# Side-chain chemistry at the interface of a minibinder with RsfS

The starting design is a helical minibinder of 80 residues, lying across the strands of ribosomal silencing factor RsfS from Alphaproteobacteria and reaching the loops and helical surface beside them.

Target sequence: MAESLAKSLEDDKAEDLLFIDLQGKSSLADFMIIASGRSGRHVAALADHISQEAKKLTGRPASIEGMPNADWVLIDTGDVIVHLFRPEVREFYNLEKIWASDSAHMRDKAH

Starting binder sequence: SEFLRRMNRKSAEEMGVEISEESIDRQVEAVMRYLRTGDMSVFHDVLRRIKSEDEVILFLLFVRLGVRLRRALKRAAENQ

The predicted pose of the binder on its target:
């Protein structure tokens, strides 16, 4: 499921996608996906498509939070958590600097 | 409040992430504000202050907990 959601985001031109494997590190979820959209409209479209794909794969609707502003949107499918940001929010928090290393997956380097 | 602190510490311990009491205080306070407002923008200041990838991931997991908790509390209030 997580790989299908990541592919859907890539197909919809999401930017700066981080795919994080939480298995063996957290019991709260299996994967986390962090990505950016170009605008609030793009973020909202990504969120809608992810929700549709998650429902197709699980048979249950995903929970979506943050949609009115779409500057930070959480899509919660249970085992896979998706966080989407507008570019100005991502740049403001300096997230690109934090993930400047090649971190497409969860990193063990901090251990 | 004490529940949220316990959950944040438990998650940090499970992930092997060192987290200061100041960071726990900020994350818990942000969730408390979210519970009142439903506004994810309360989380922005906390995220800005985090300097490590592992703590960002920890915080983003904690945000999901806050969202689920608010929805559960709203559901309980509607059933009263």

Binder helix 4 supplies most of the interface. Its L60 sits among target M32, I34, W72 and H83, while R64 lies along target L74 and I81, forms a salt bridge with target D76 and hydrogen-bonds to the backbone of target L28 and G78. On helix 3, F43, H44, L47 and R48 cover an aromatic patch around target W72 and Y93. On helix 1, E14 and M15 meet the loop containing target S26 and S27.

All structures and changes in binding described here are computational predictions, unconfirmed by measurement. Each mutant is built on the running best, initially the starting design, and is carried forward only if it ranks higher. Residues belong to the binder unless marked as the target's.

## H44I/K51I/L61Q/R68H

In this model, H44I/K51I/L61Q/R68H appears to leave the binder worse at binding the target. Q61 gives up contact with target L22 and L28 for a hydrogen bond to target S26, and H68 offers target D76 a hydrogen bond in place of a salt bridge. Position 44 shifts from target W72 and Y93 to target V89. The lost nonpolar contact and charge pairing are plausible causes.

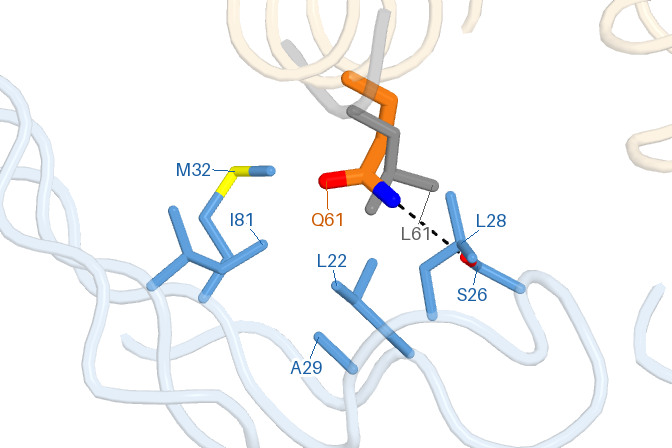
L61Q near target L22, S26, L28 and M32, with the old side chain gray, the new one orange and target residues blue. These views use one predicted model apiece and draw its polar contacts as dashes; only those that persist from model to model count as bonds in the text.

## D45E/E53R/V56K/R64Y

Applied to the running best, D45E/E53R/V56K/R64Y is predicted to disfavor binding. Y64 still hydrogen-bonds to target D76 but, being neutral, cannot form the salt bridge. Positions 53 and 56 both leave target W99, and their new hydrogen bonds to the target backbone apparently do not compensate.

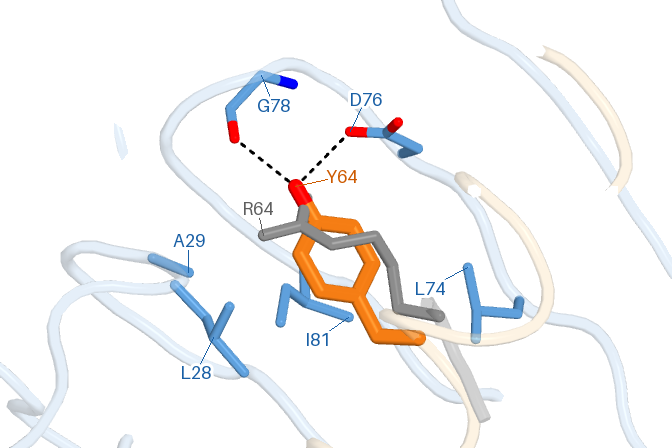
R64Y beside target L28, L74, D76, G78 and I81.

## F43V/L47D/R48N/E53V

Grafting F43V/L47D/R48N/E53V onto the running best greatly loosens its predicted grip on the target. The mutant cannot be placed reliably, so its contacts are unknown. L47 normally lies among target W72, F85, Y93 and L95, where burying a charged aspartate would probably be costly.

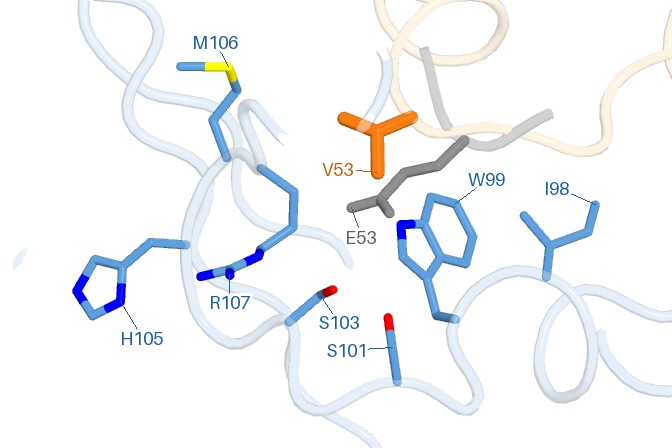
E53V, overlaid on the earlier design's pose, near target I98 and W99.

## K51F/E53Y/L60N

In this model, K51F/E53Y/L60N appears to weaken binding. F51 gains contact with target N94 and K97, and Y53 with target I98. The polar N60, however, loses target I34 and W72 while adding a hydrogen bond to target Y93. Added contact at the rim may not repay the loss of a central leucine.

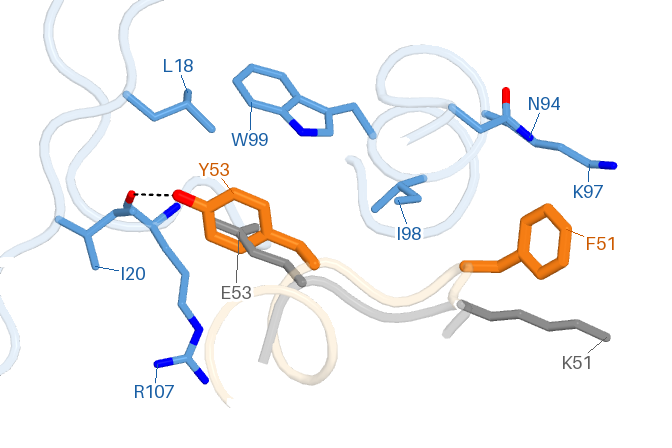
E53Y and K51F near target N94, K97, I98 and W99.

## L47A/R64N

Applied to the running best, L47A/R64N disfavors binding in the calculation. A47 retains only target Y93 from the leucine's pocket. N64 hydrogen-bonds to target D76 but loses the salt bridge and the bonds to the target backbone. Both side chains seem too short for their sites, though their effects cannot be separated.

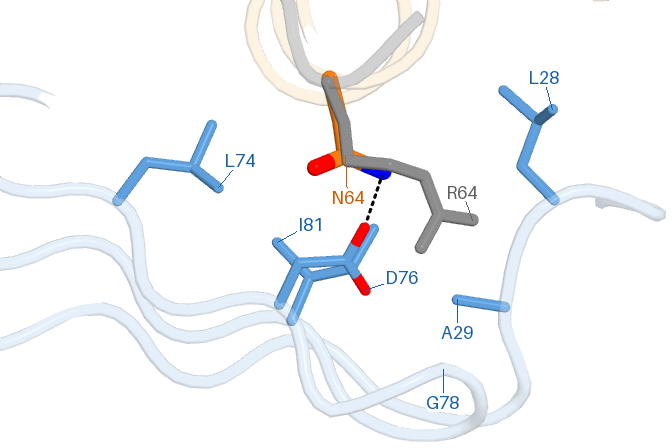
R64N facing target L74, D76 and I81.

## F43I/R48V/E53W

Grafting F43I/R48V/E53W onto the running best is expected to loosen its grip. W53 reaches target L18 and I20, and I43 keeps target W72. Meanwhile V48 loses target Y93 and H44 slips off target W72, so thinner coverage of the aromatic patch may outweigh the gain.

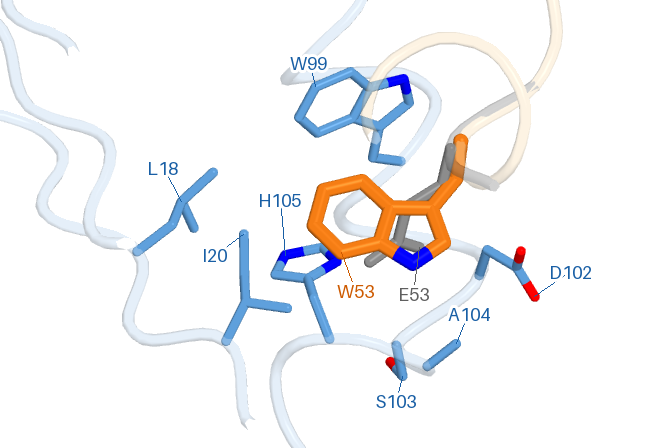
E53W near target L18, I20 and W99.

## S41R/L65Q

In this model, S41R/L65Q appears to make the binder better at binding the target. Neither original residue makes a lasting contact, whereas Q65 rests against target L28 and R41 grazes target N69 and D71. A positive charge near that aspartate may help, as may the wider interface. Both mutations are carried forward.

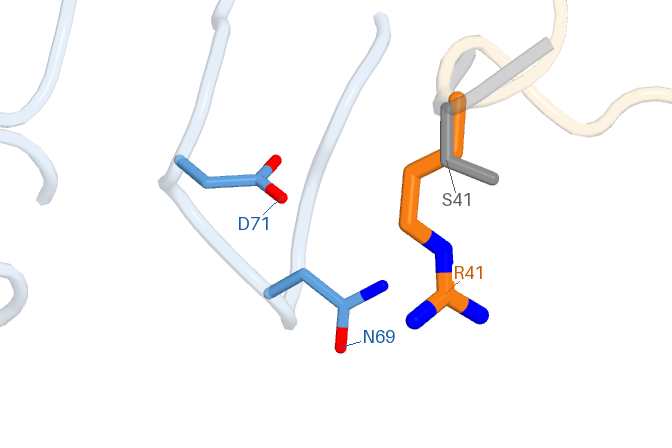
S41R beside target N69 and D71.

## S11F/H44M/E53N/V67R

Applied to the running best, S11F/H44M/E53N/V67R is computed to disfavor binding. M44 keeps target W72 but loses target V89 and Y93. R67 bonds to target S63, I64 and E65, while R71 loses its own bond to the backbone of target I64, suggesting that the arginines compete for one site. Closer contact of F11 with target L28, and of N53 with target W99, does not rescue the mutant.

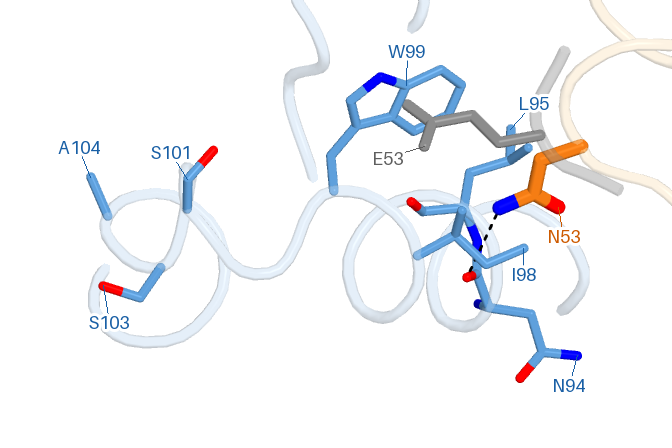
E53N near target I98 and W99.

## H44G/D45E/R64Q

Grafting H44G/D45E/R64Q onto the running best loosens its modelled grip. G44 has no side chain to cover the aromatic patch and may destabilize helix 3. Q64 retains only target I81, losing the arginine's whole polar network. Either change could explain the result, while position 45 stays clear of the target.

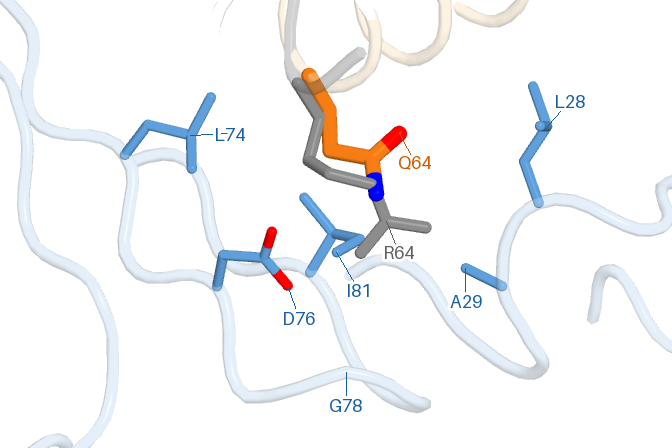
R64Q facing target D76, G78 and I81.

## L60Y/Q65F

In this model, L60Y/Q65F appears to leave the binder far worse at binding. Y60 keeps the leucine's neighbors and adds target F85, but its backbone hydrogen bond to target H83 disappears. F65 loses target L28, and L61 loses target L22. The tyrosine may be too bulky to let helix 4 seat properly.

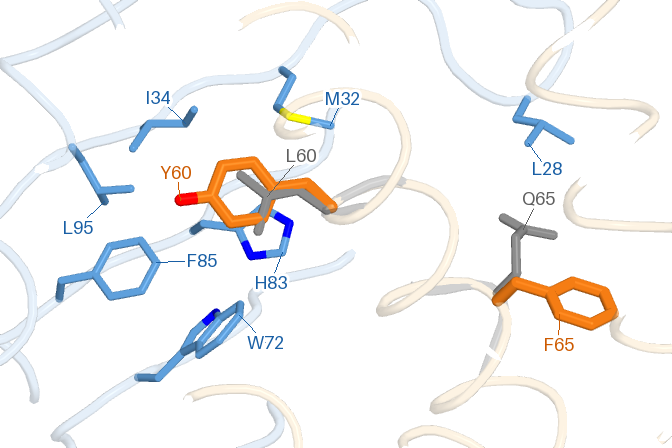
L60Y and Q65F with target L28, M32, I34, W72, H83 and F85.

## M32A/Y34F/E53P

Applied to the running best, M32A/Y34F/E53P is predicted to favor binding. F34 rests on target E65 instead of hydrogen-bonding to it, P53 and I57 both gain target W99, and position 32 remains outside the interface. Proline is often tolerated at the start of a helix, and its nonpolar ring may suit target I98 and W99. All three mutations are retained.

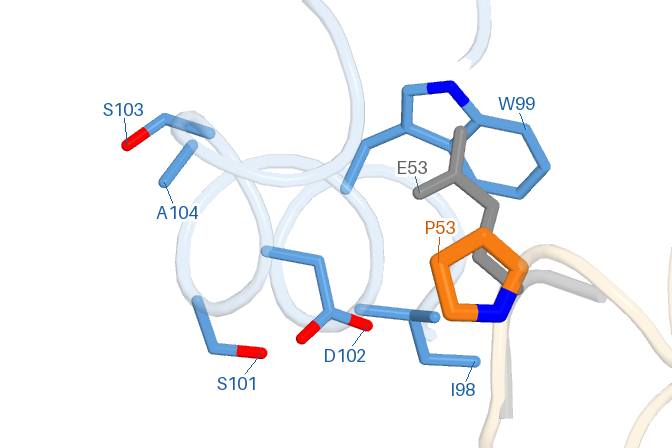
E53P beside target I98 and W99.

## N8L/G16R/H44I/V56L

Grafting N8L/G16R/H44I/V56L onto the running best improves its predicted grip. I44 trades target W72 and Y93 for the nonpolar target V89 and F92. Position 56 moves from target L95 and W99 to target Y93, and F59 gains target W72, perhaps covering what the histidine vacates. L8 and R16 make no persistent contact. H44I also occurs in the unfavorable first mutant, so it does not guarantee a gain. This mutant becomes the running best.

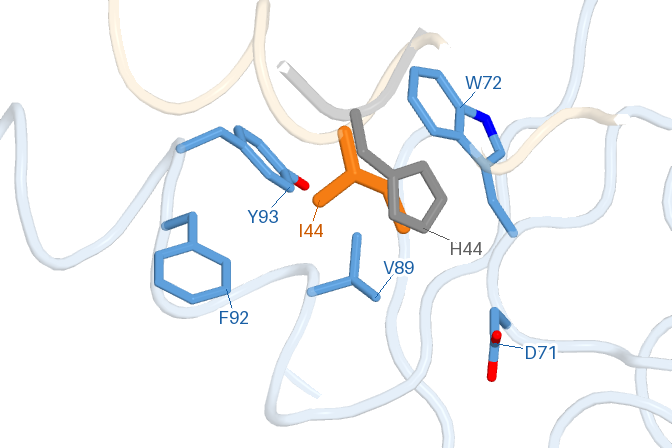
H44I among target W72, V89, F92 and Y93.

## F34Y/I44E/S52A/R64A

In this model, F34Y/I44E/S52A/R64A appears to impair binding. A64 reaches only target I81, and E44 exchanges target V89 and F92 for a hydrogen bond to target Y93. That bond is probably a poor return for losing both the arginine's network and the isoleucine's nonpolar contact.

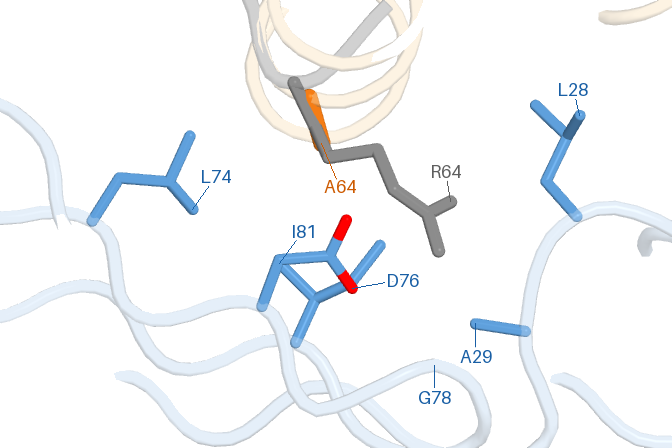
R64A facing target L74, D76 and I81.

## F43H/I44L/R48T/K51Q

Applied to the running best, F43H/I44L/R48T/K51Q is predicted to be roughly binding-neutral. H43 keeps target W72, L44 spans target W72, V89 and Y93, and position 48 moves from target F92 to target Y93. Coverage of the aromatic patch seems merely redistributed, and the running best stays unchanged.

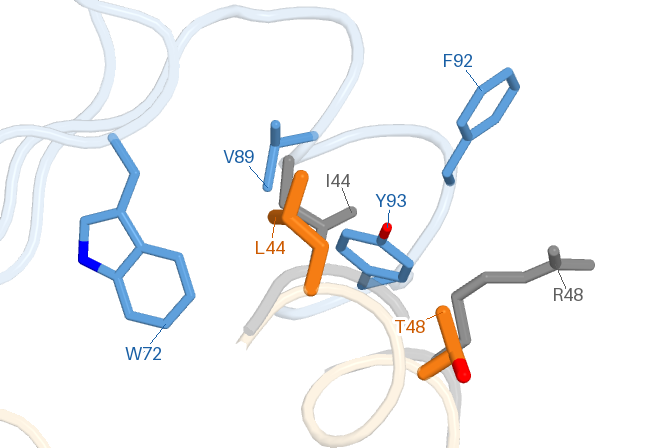
I44L and R48T against target W72, V89, F92 and Y93.

## I44D/D54E/R64V

Grafting I44D/D54E/R64V onto the running best weakens its computed hold. D44 disengages from target V89 and F92, as might be expected of a short, charged side chain. V64 preserves contact with target L74 and I81 but none of the polar bonds. R68 takes over the hydrogen bonds to the backbone of target L28 and G78, apparently without making up the loss.

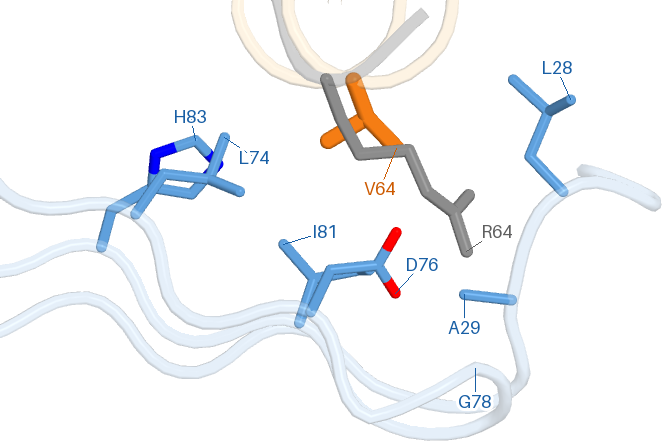
R64V near target L28, L74, D76, G78 and I81.

## E14H/F34K/R48V/S52A

In this model, E14H/F34K/R48V/S52A appears to leave the binder much less able to bind. No dependable bound arrangement emerges, so any explanation is tentative. The mutations replace the glutamate that hydrogen-bonds to target S27, along with the side chains that meet target E65 and F92, and may disturb several edges of the interface at once.

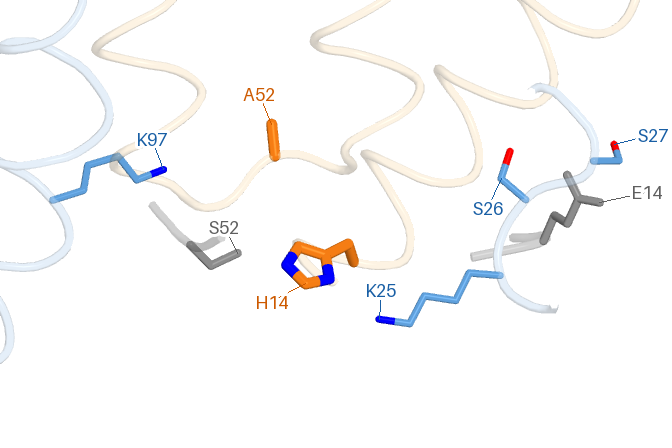
E14H and S52A, overlaid on the earlier design's pose, with target K25, S26, S27 and K97.

## V31Q/R33E/Q80N

Applied to the running best, V31Q/R33E/Q80N is expected to disfavor binding. None of these positions engages the target before or after, and the only contact lost is between F34 and target E65. The contacts do little to explain this result.

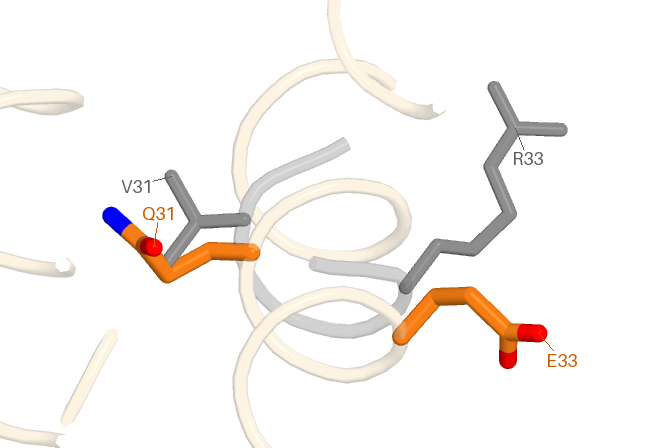
V31Q and R33E, with no target residue close enough to be drawn.

## I44L/L56A/R64A/Q80N

Grafting I44L/L56A/R64A/Q80N onto the running best loosens its predicted grip. A64 again keeps only target I81, and position 56 leaves target Y93 for target I98. L44 makes the same contacts as in the neutral mutant, which points to the alanine substitutions as the likelier cause.

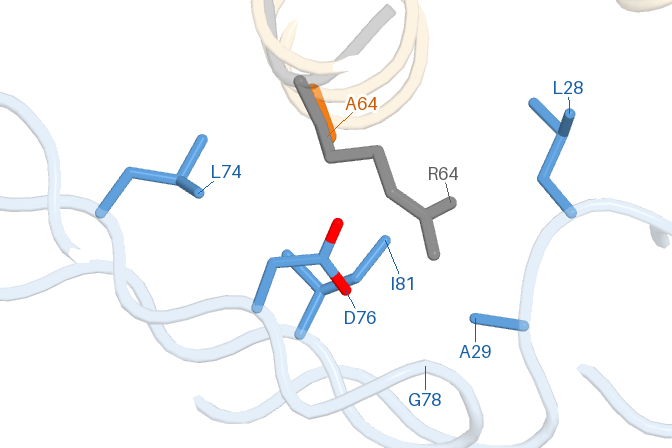
R64A near target L28, D76, G78 and I81.

## The design carrying N8L/G16R/M32A/Y34F/S41R/H44I/E53P/V56L/L65Q

The best design overall combines S41R/L65Q, M32A/Y34F/E53P and N8L/G16R/H44I/V56L. It is predicted to bind far better than the starting design, and its interface is modelled with confidence.

Final binder sequence: SEFLRRMLRKSAEEMRVEISEESIDRQVEAVARFLRTGDMRVFIDVLRRIKSPDELILFLLFVRQGVRLRRALKRAAENQ

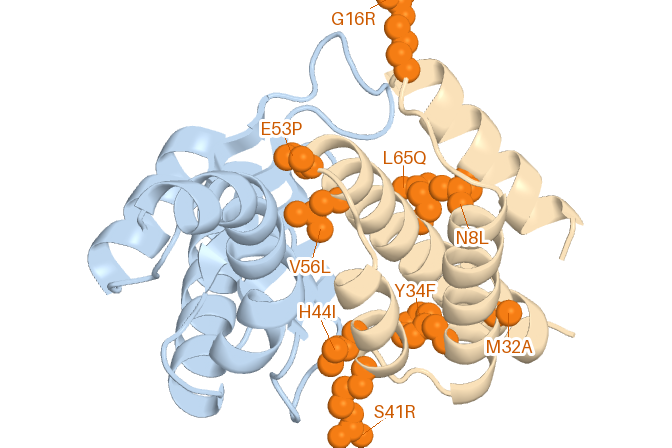
The final complex, with the target pale blue, the binder pale orange and side chains that differ from the start as orange spheres.

Because mutations always arrive in groups, the preferences of single positions are inferences. The predictions most consistently favor arginine at 64, which combines the length to lie along target L74 and I81, a charge for target D76 and hydrogen-bond donors for the target backbone. They also favor leucine at 60, among target M32, I34, W72 and H83, and leucine at 47, against target W72 and Y93.

Around these anchors, the favored designs cover the target's nonpolar surface with isoleucine at 44 (leucine seems tolerated), proline at 53 and leucine at 56 and 61. At the margins they place F34 on target E65, R41 by target D71 and Q65 on target L28. They keep E14 bonded to target S27, R68 paired with target D76 and R71 paired with target E65.

The predictions argue against replacing R64, putting polar or bulky aromatic side chains at 60, shortening or charging L47, and placing glycine or an acidic residue at 44. Large aromatic additions at the rim are not predicted to make up for contacts lost at the center.